Q: The target is a bacterial DUF6974 domain-containing protein: MLINITIQTFISQNELELSVSRWDQVKHEHMPKLHNLGLERYTTSRIWNQKEKHQLAHIFEYKDQNSMEACLPIWGSIEKLWREKITNKTQSFRGVQIDCLDAADTDG

The starting nanobody, numbered sequentially along its chain, is: QVQLQESGGGLVQAGGSLRLSCAASGRNVSDYVFGWFRQAPGKEREFVATVTRNGGKTVYADFVKGRFTLSRDNAKNMVYLQMNSLKPEDTAVYYCGAVHANDDEDDYELELYWGQGTQVTVSS

The predicted pose of the binder on its target:
Amino acid sequence: MLINITIQTFISQNELELSVSRWDQVKHEHMPKLHNLGLERYTTSRIWNQKEKHQLAHIFEYKDQNSMEACLPIWGSIEKLWREKITNKTQSFRGVQIDCLDAADTDG
Amino acid sequence: QVQLQESGGGLVQAGGSLRLSCAASGRNVSDYVFGWFRQAPGKEREFVATVTRNGGKTVYADFVKGRFTLSRDNAKNMVYLQMNSLKPEDTAVYYCGAVHANDDEDDYELELYWGQGTQVTVSS
Repeated sequence: MLINITIQTFISQNELELSVSRWDQVKHEHMPKLHNLGLERYTTSRIWNQKEKHQLAHIFEYKDQNSMEACLPIWGSIEKLWREKITNKTQSFRGVQIDCLDAADTDG
Repeated sequence: QVQLQESGGGLVQAGGSLRLSCAASGRNVSDYVFGWFRQAPGKEREFVATVTRNGGKTVYADFVKGRFTLSRDNAKNMVYLQMNSLKPEDTAVYYCGAVHANDDEDDYELELYWGQGTQVTVSS
């Protein structure tokens, strides 16, 4: 499992919330394609403990690096459309999952 | 930066074949993931196929149904889309797209570069 963590920074809370709303409107069109390419899970959270910043955390769990790369043109096409209307910056961190402890996986 | 030029489009009868080419030029072309997209009049640009670096994975949209084959030649900086069993609904402008997949930098501007497109017209 390859994990990508992307921190998205907006210049205002209003632009952050507009981004959330726009993704909510189109996510069902894109998610089946991304899942078929190997995106296993996508989690988004609002970051609340960074003063004077307006940030989303995006956590992508890909089957492997090839799956992440295969998704890049889809993400690129989505992001290019949005950057024309919402000012933001992103920083991405990529790592290979070495352990995953889940309470739902407990025997019994 | 990468620059892309598509070729190989044209008019073909239903059931026929075409081979689209995408010539890529610029720095570190081998670090790019390539895809083909298409856009019919009045419709949004839609995903057709993608090929990862070194050709490790090739994935197709469901409507391809084994009719299209995507490959890349890193020595020549070429990306090819072989289109077989063409249907009138495949009529569109086909665009080669590229995204830099190098992740050794903190800069995450996921920038998609497009070619000018090549017209494919499939007559019934």

All structures and binding outcomes here are computed predictions, not measurements.

The first trial makes the binder mutations V33R and D106L. What happens?

A: V33 in CDR1 rests against the target's E69 and P73, while D106 in CDR3 grazes target residues T90 to S92. The variant ranks far lower and is dropped. It has no reliable pose, so contacts cannot explain the loss.

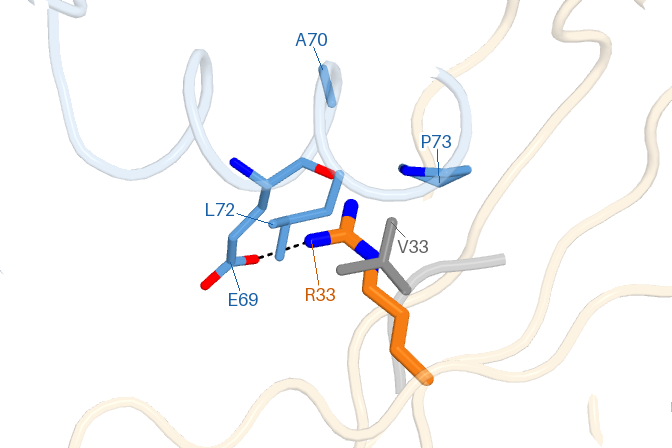
V33R near target E69 and P73, with the old side chain gray, the new one orange and target residues blue. The close-ups each come from a single predicted structure, whose polar contacts are dashed; the discussion ignores those that don't recur across predictions.

Q: What about R53H in CDR2?

A: R53 holds target E69 through a salt bridge and a backbone hydrogen bond. The predicted effect is negative. Histidine still hydrogen-bonds to E69 but loses the salt bridge, suggesting that the charge matters.

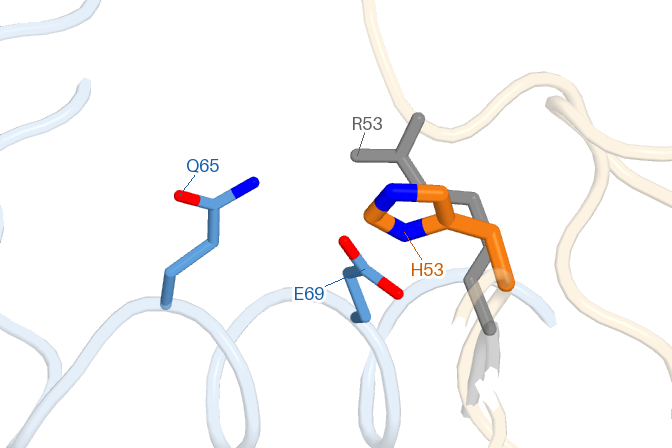
R53H beside target Q65 and E69.

Q: And T50N with Y108H?

A: T50 in CDR2 touches target A70, and Y108 in CDR3 makes a backbone hydrogen bond to target T90. The pair ranks lower. Both contacts survive and N50 bonds to A70's backbone, but binder K57 loses its bond to target S67. Neither mutation can be blamed alone.

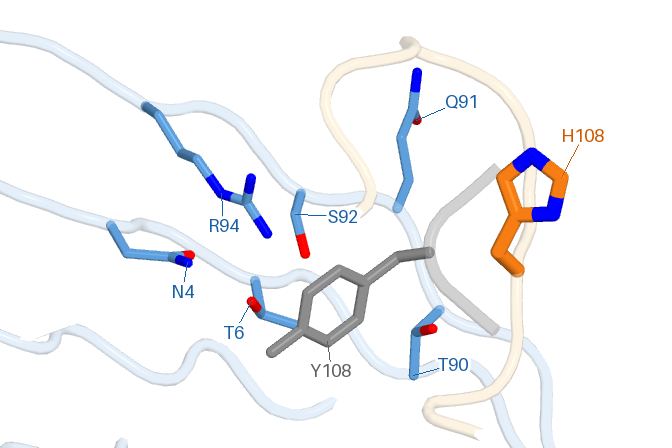
Y108H near target T90, Q91 and S92.

Q: How do A101L and D106P fare in CDR3?

A: A101 only brushes target E69 and L72, as D106 does the target strand. The modelled interface improves, making this the reference, the design that further trials build on. L101 nestles against target M68, E69 and L72, and P106 against Q91 and F93. Binder D107 pairs backbones with target S92, although D103 loses its salt bridge to target R94. Leucine may fill a gap while proline steadies the loop, but their shares are unknown.

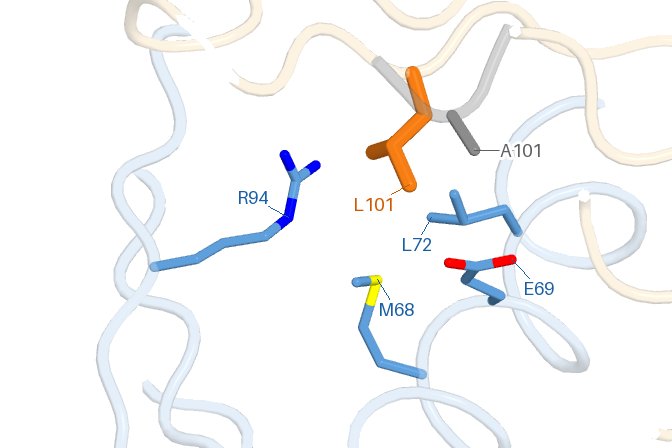
A101L among target M68, E69 and L72.

Q: What does L112I do?

A: L112 in CDR3 lies on target G76 and S77, with a backbone hydrogen bond to K80. This is a predicted gain, and it joins the reference. Isoleucine keeps that bond and sits against P73, G76 and K80, while binder W114 picks up S77. Its shape probably fits this helix better.

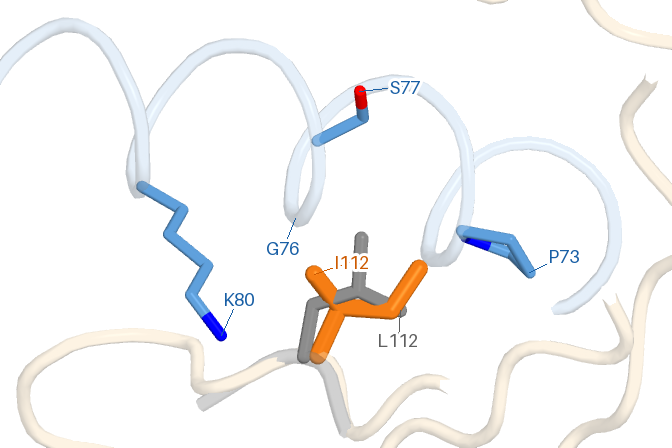
L112I with target P73, G76, S77 and K80.

Q: What of T52V with K57Y in CDR2?

A: T52 touches target N66 and E69, while K57 touches N66 and hydrogen-bonds to S67. The variant ranks higher and becomes the reference. V52 retains only E69 and Y57 only N66, so the contacts do not explain the gain.

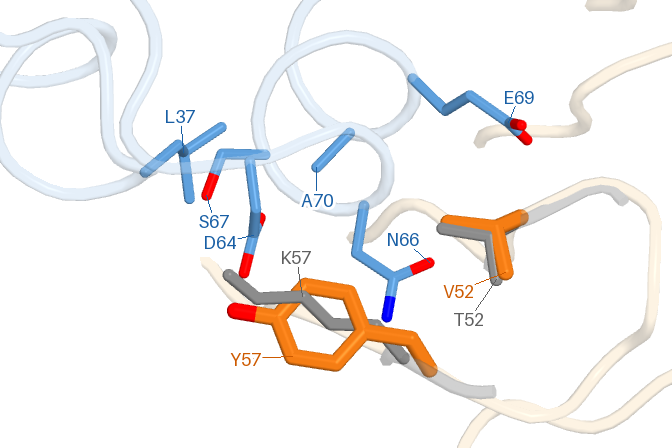
K57Y and T52V near target N66, S67 and E69.

Q: Suppose V33R is paired with P106W?

A: V33 sits on target E69 and P73, and P106 on Q91 and F93. The result is a large predicted loss. R33 forms a salt bridge to E69, but binder R53 loses its backbone bond there, and W106 gives up F93. Arginine may crowd its neighbours, though either mutation could be responsible.

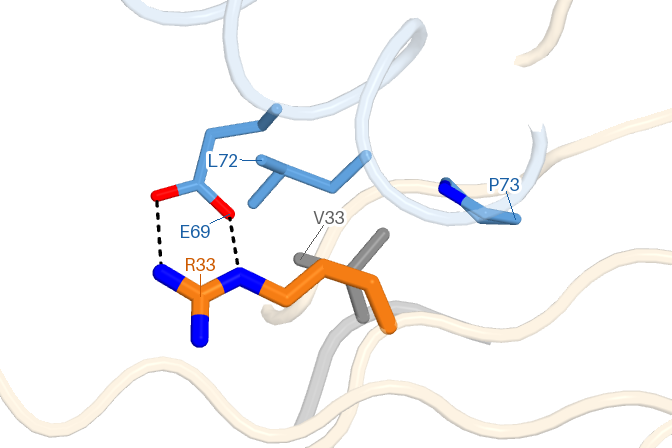
V33R against target E69, L72 and P73.

Q: And V33K alone?

A: It replaces the same valine on target E69 and P73, and the variant is expected to be a much weaker binder. No dependable pose emerges. Despite the nearby acid, this spot seems to lack room for a long side chain.

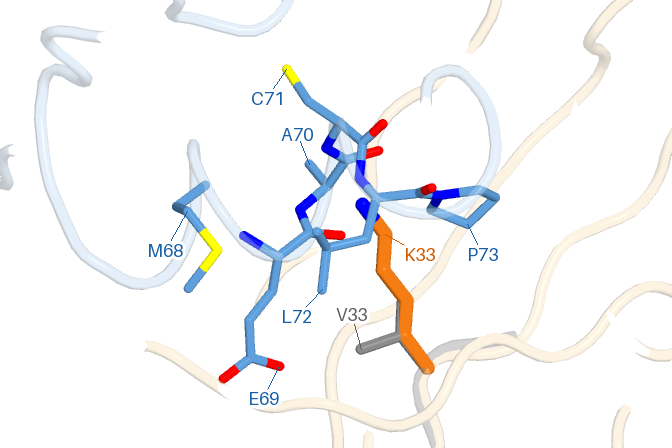
V33K laid onto the reference pose, near target E69 and P73.

Q: What follows from Y108A?

A: In the reference, Y108 leans on target Q91. The ranking is about the same, and the reference stays. Alanine scarcely reaches the strand and some neighbouring contacts lapse, so the ring appears dispensable.

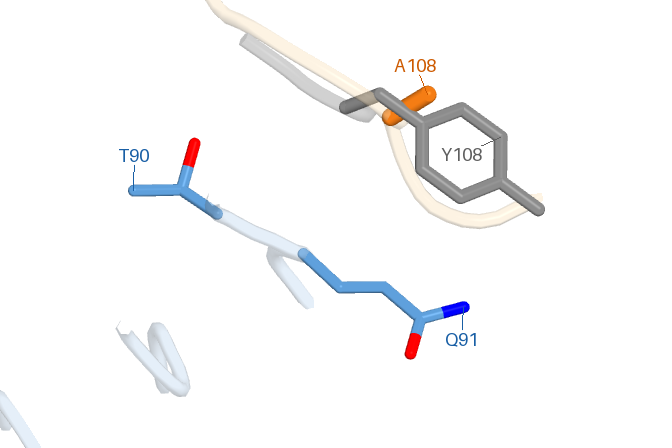
Y108A beside target T90 and Q91.

Q: How about F34I with T50E?

A: F34 in CDR1 skims target P73, while T50 now touches A70 and P73 and hydrogen-bonds to A70's backbone. The modelled interface deteriorates sharply. I34 makes no lasting contact, and E50 loses the hydrogen bond. Burying a charge against nonpolar residues is a plausible cost, but F34I might also disturb the nanobody's core.

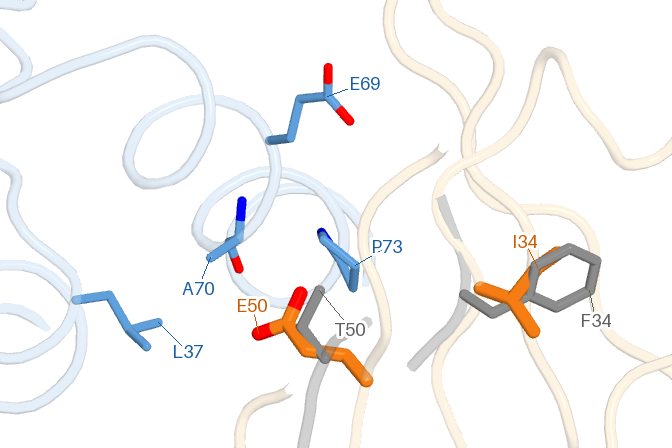
T50E and F34I with target A70 and P73.

Q: What happens with V33Y and P106V?

A: The valine meets target E69 and P73, the proline Q91 and F93. This design ranks far lower. Y33 hydrogen-bonds to E69 and reaches L72, but binder R53 again loses its backbone bond, and V106 has no stable hold on the target. Crowding at 33 and a looser loop may both contribute.

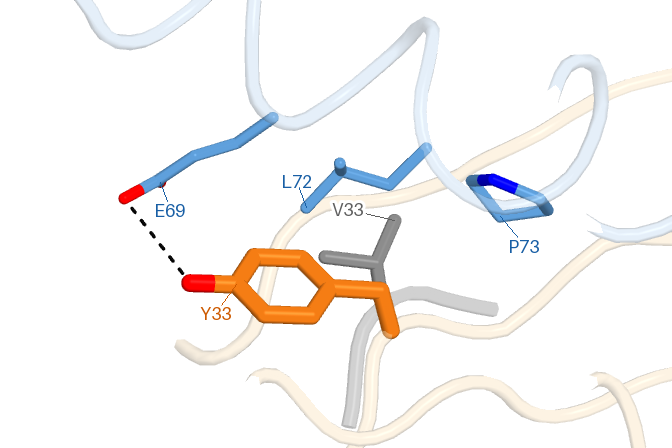
V33Y against target E69, L72 and P73.

Q: And G35L with Y108L?

A: G35 in CDR1 just reaches target P73, and Y108 rests on Q91. The predicted effect is strongly negative. The binder shifts: L35 meets P73, L108 lands on target H58, F60, W75 and W82, and framework F37 loses P73 and S77. Since position 108 tolerates alanine, bulk at 35 is the likelier cause, though it is not isolated.

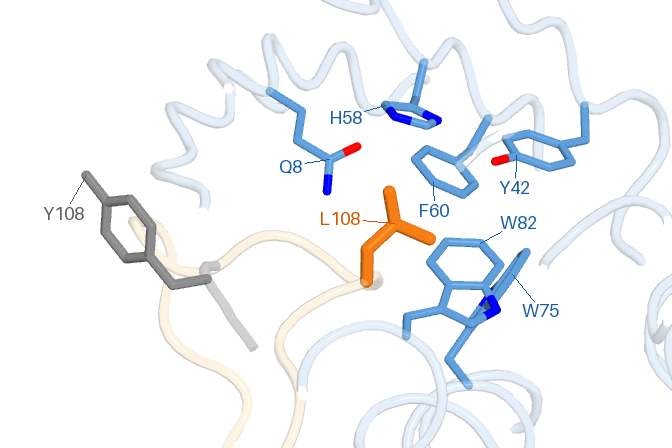
Y108L near target H58, F60, W75 and W82, with the old binder laid onto the new pose.

Q: What do V59T and D107S bring?

A: V59 in CDR2 touches target L37 and A70, while D107 pairs with S92's backbone and forms a salt bridge to R94. The predicted effect is neutral, and neither is kept. T59 retains L37, and S107 keeps the backbone pairing while hydrogen-bonding to R94. The charge at 107 therefore looks optional.

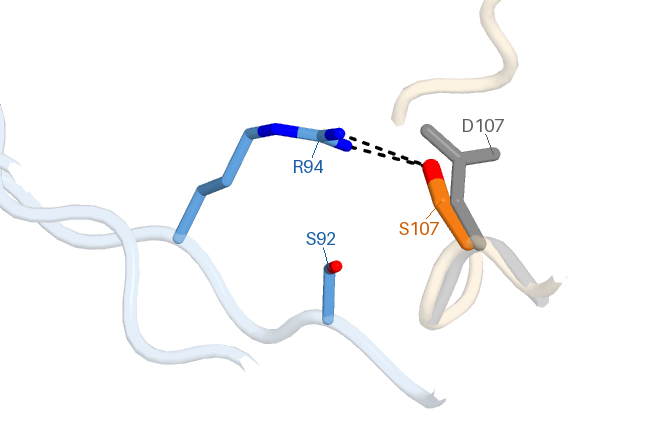
D107S beside target S92 and R94.

Q: How does G35Y with T50P compare?

A: G35 is at the edge of target P73, and T50 touches P73 and bonds to A70's backbone. It ranks lower. Y35 takes up P73 as binder F37 loses it, again suggesting displacement. P50 touches target L37 and A70 but cannot donate the hydrogen bond, which may add to the cost.

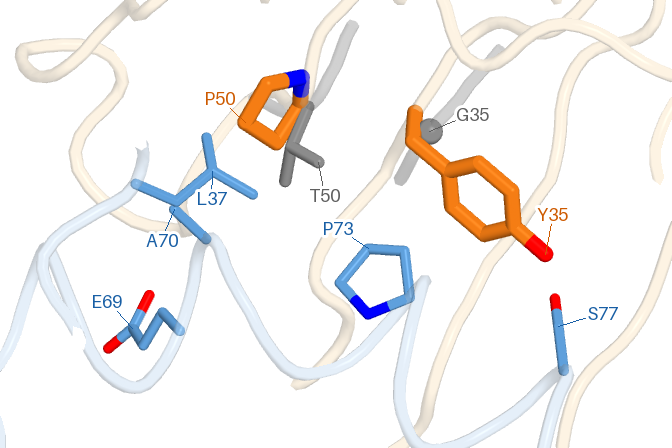
T50P and G35Y near target L37, A70 and P73.

Q: What about I112F?

A: I112 covers target P73, G76 and K80. The modelled interface holds about level, so isoleucine stays. Phenylalanine contacts P73, G76 and S77 and keeps the backbone bond to K80. Both residues reach P73, which may be what leucine lacks.

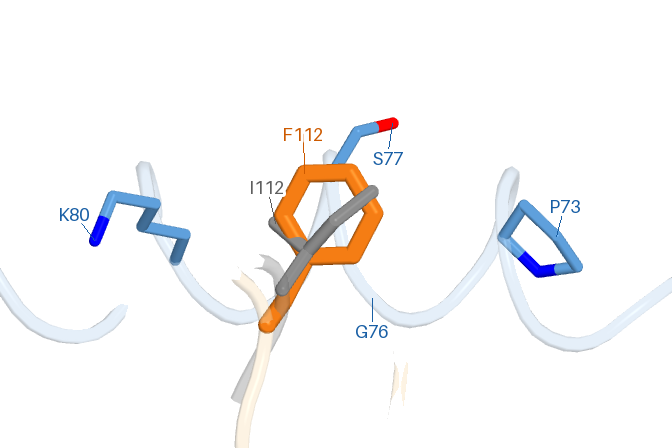
I112F with target P73, G76, S77 and K80.

Q: And V52H with V59D?

A: V52 lies against target E69, and V59 against L37 and A70. The variant is expected to be a weaker binder. H52 adds hydrogen bonds to target N66 and E69, while D59 keeps only L37. A carboxylate beside that leucine may cost more than the bonds repay, though histidine could also be at fault.

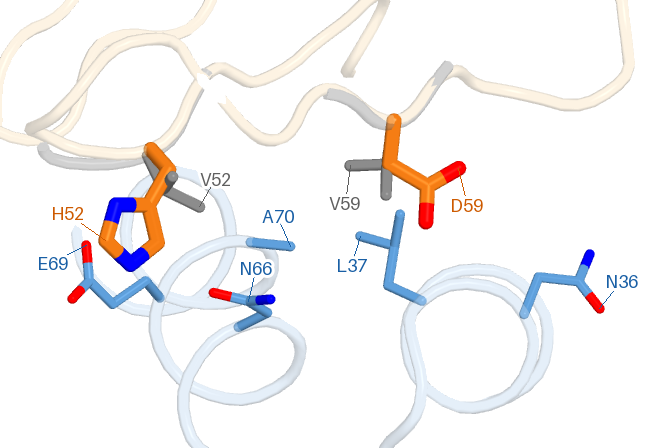
V52H and V59D near target L37, N66 and E69.

Q: What comes of E109V with I112L?

A: E109 in CDR3 touches target R83 and K89 and hydrogen-bonds to T90's backbone, while I112 covers P73, G76 and K80. The pair gives a predicted loss. V109 hardly reaches T90, and L112 loses P73 and K80. That fits leucine's earlier showing, and removing the glutamate may hurt too.

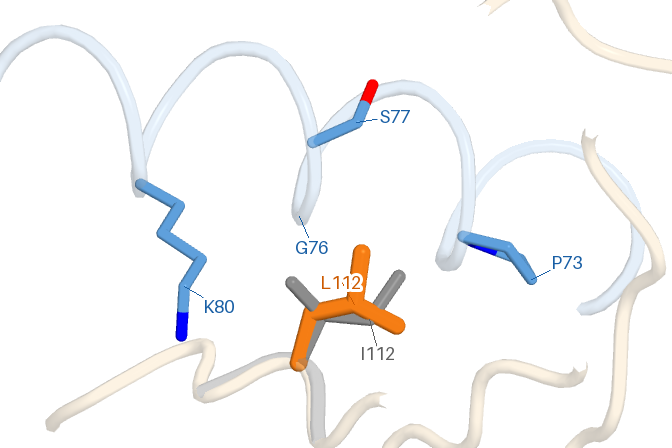
I112L with target P73, G76, S77 and K80.

Q: Which design comes out best overall?

A: The one carrying T52V, K57Y, A101L, D106P and L112I, which ranks far higher than the start and has a confidently predicted interface: QVQLQESGGGLVQAGGSLRLSCAASGRNVSDYVFGWFRQAPGKEREFVATVVRNGGYTVYADFVKGRFTLSRDNAKNMVYLQMNSLKPEDTAVYYCGAVHLNDDEPDYELEIYWGQGTQVTVSS

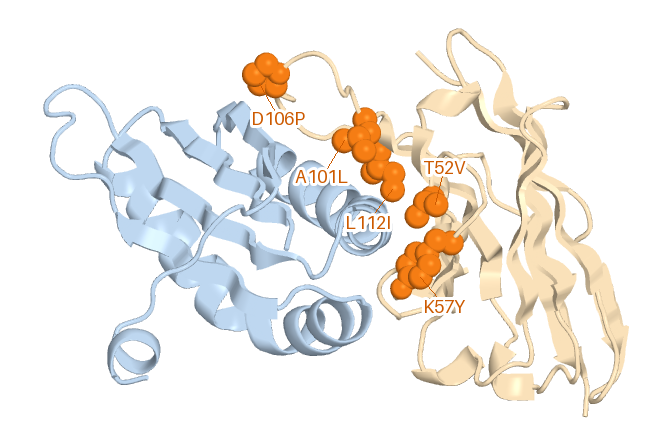
The final complex, with the target pale blue, the binder pale orange and side chains that differ from the start as orange spheres.

Q: What does this target want from a binder?

A: The predictions favor well-fitted nonpolar side chains along the target helix from M68 to K80: leucine at binder position 101, isoleucine or phenylalanine at 112, and the framework aromatics F37, F47 and W114 in support. In CDR2 they favor arginine at 53 to pair with target E69, threonine at 50 against A70, and the combination of V52 and Y57. Along the target strand, they favor proline at 106, as introduced with L101, and backbone pairing from 107 to S92. The charge at 107 and the ring at 108 seem to matter little.

They disfavor long or bulky replacements for V33 and, on the evidence of paired mutations, bulk at G35 and acids at 50 or 59. New hydrogen bonds or salt bridges bring no predicted gain here when the surrounding contacts suffer.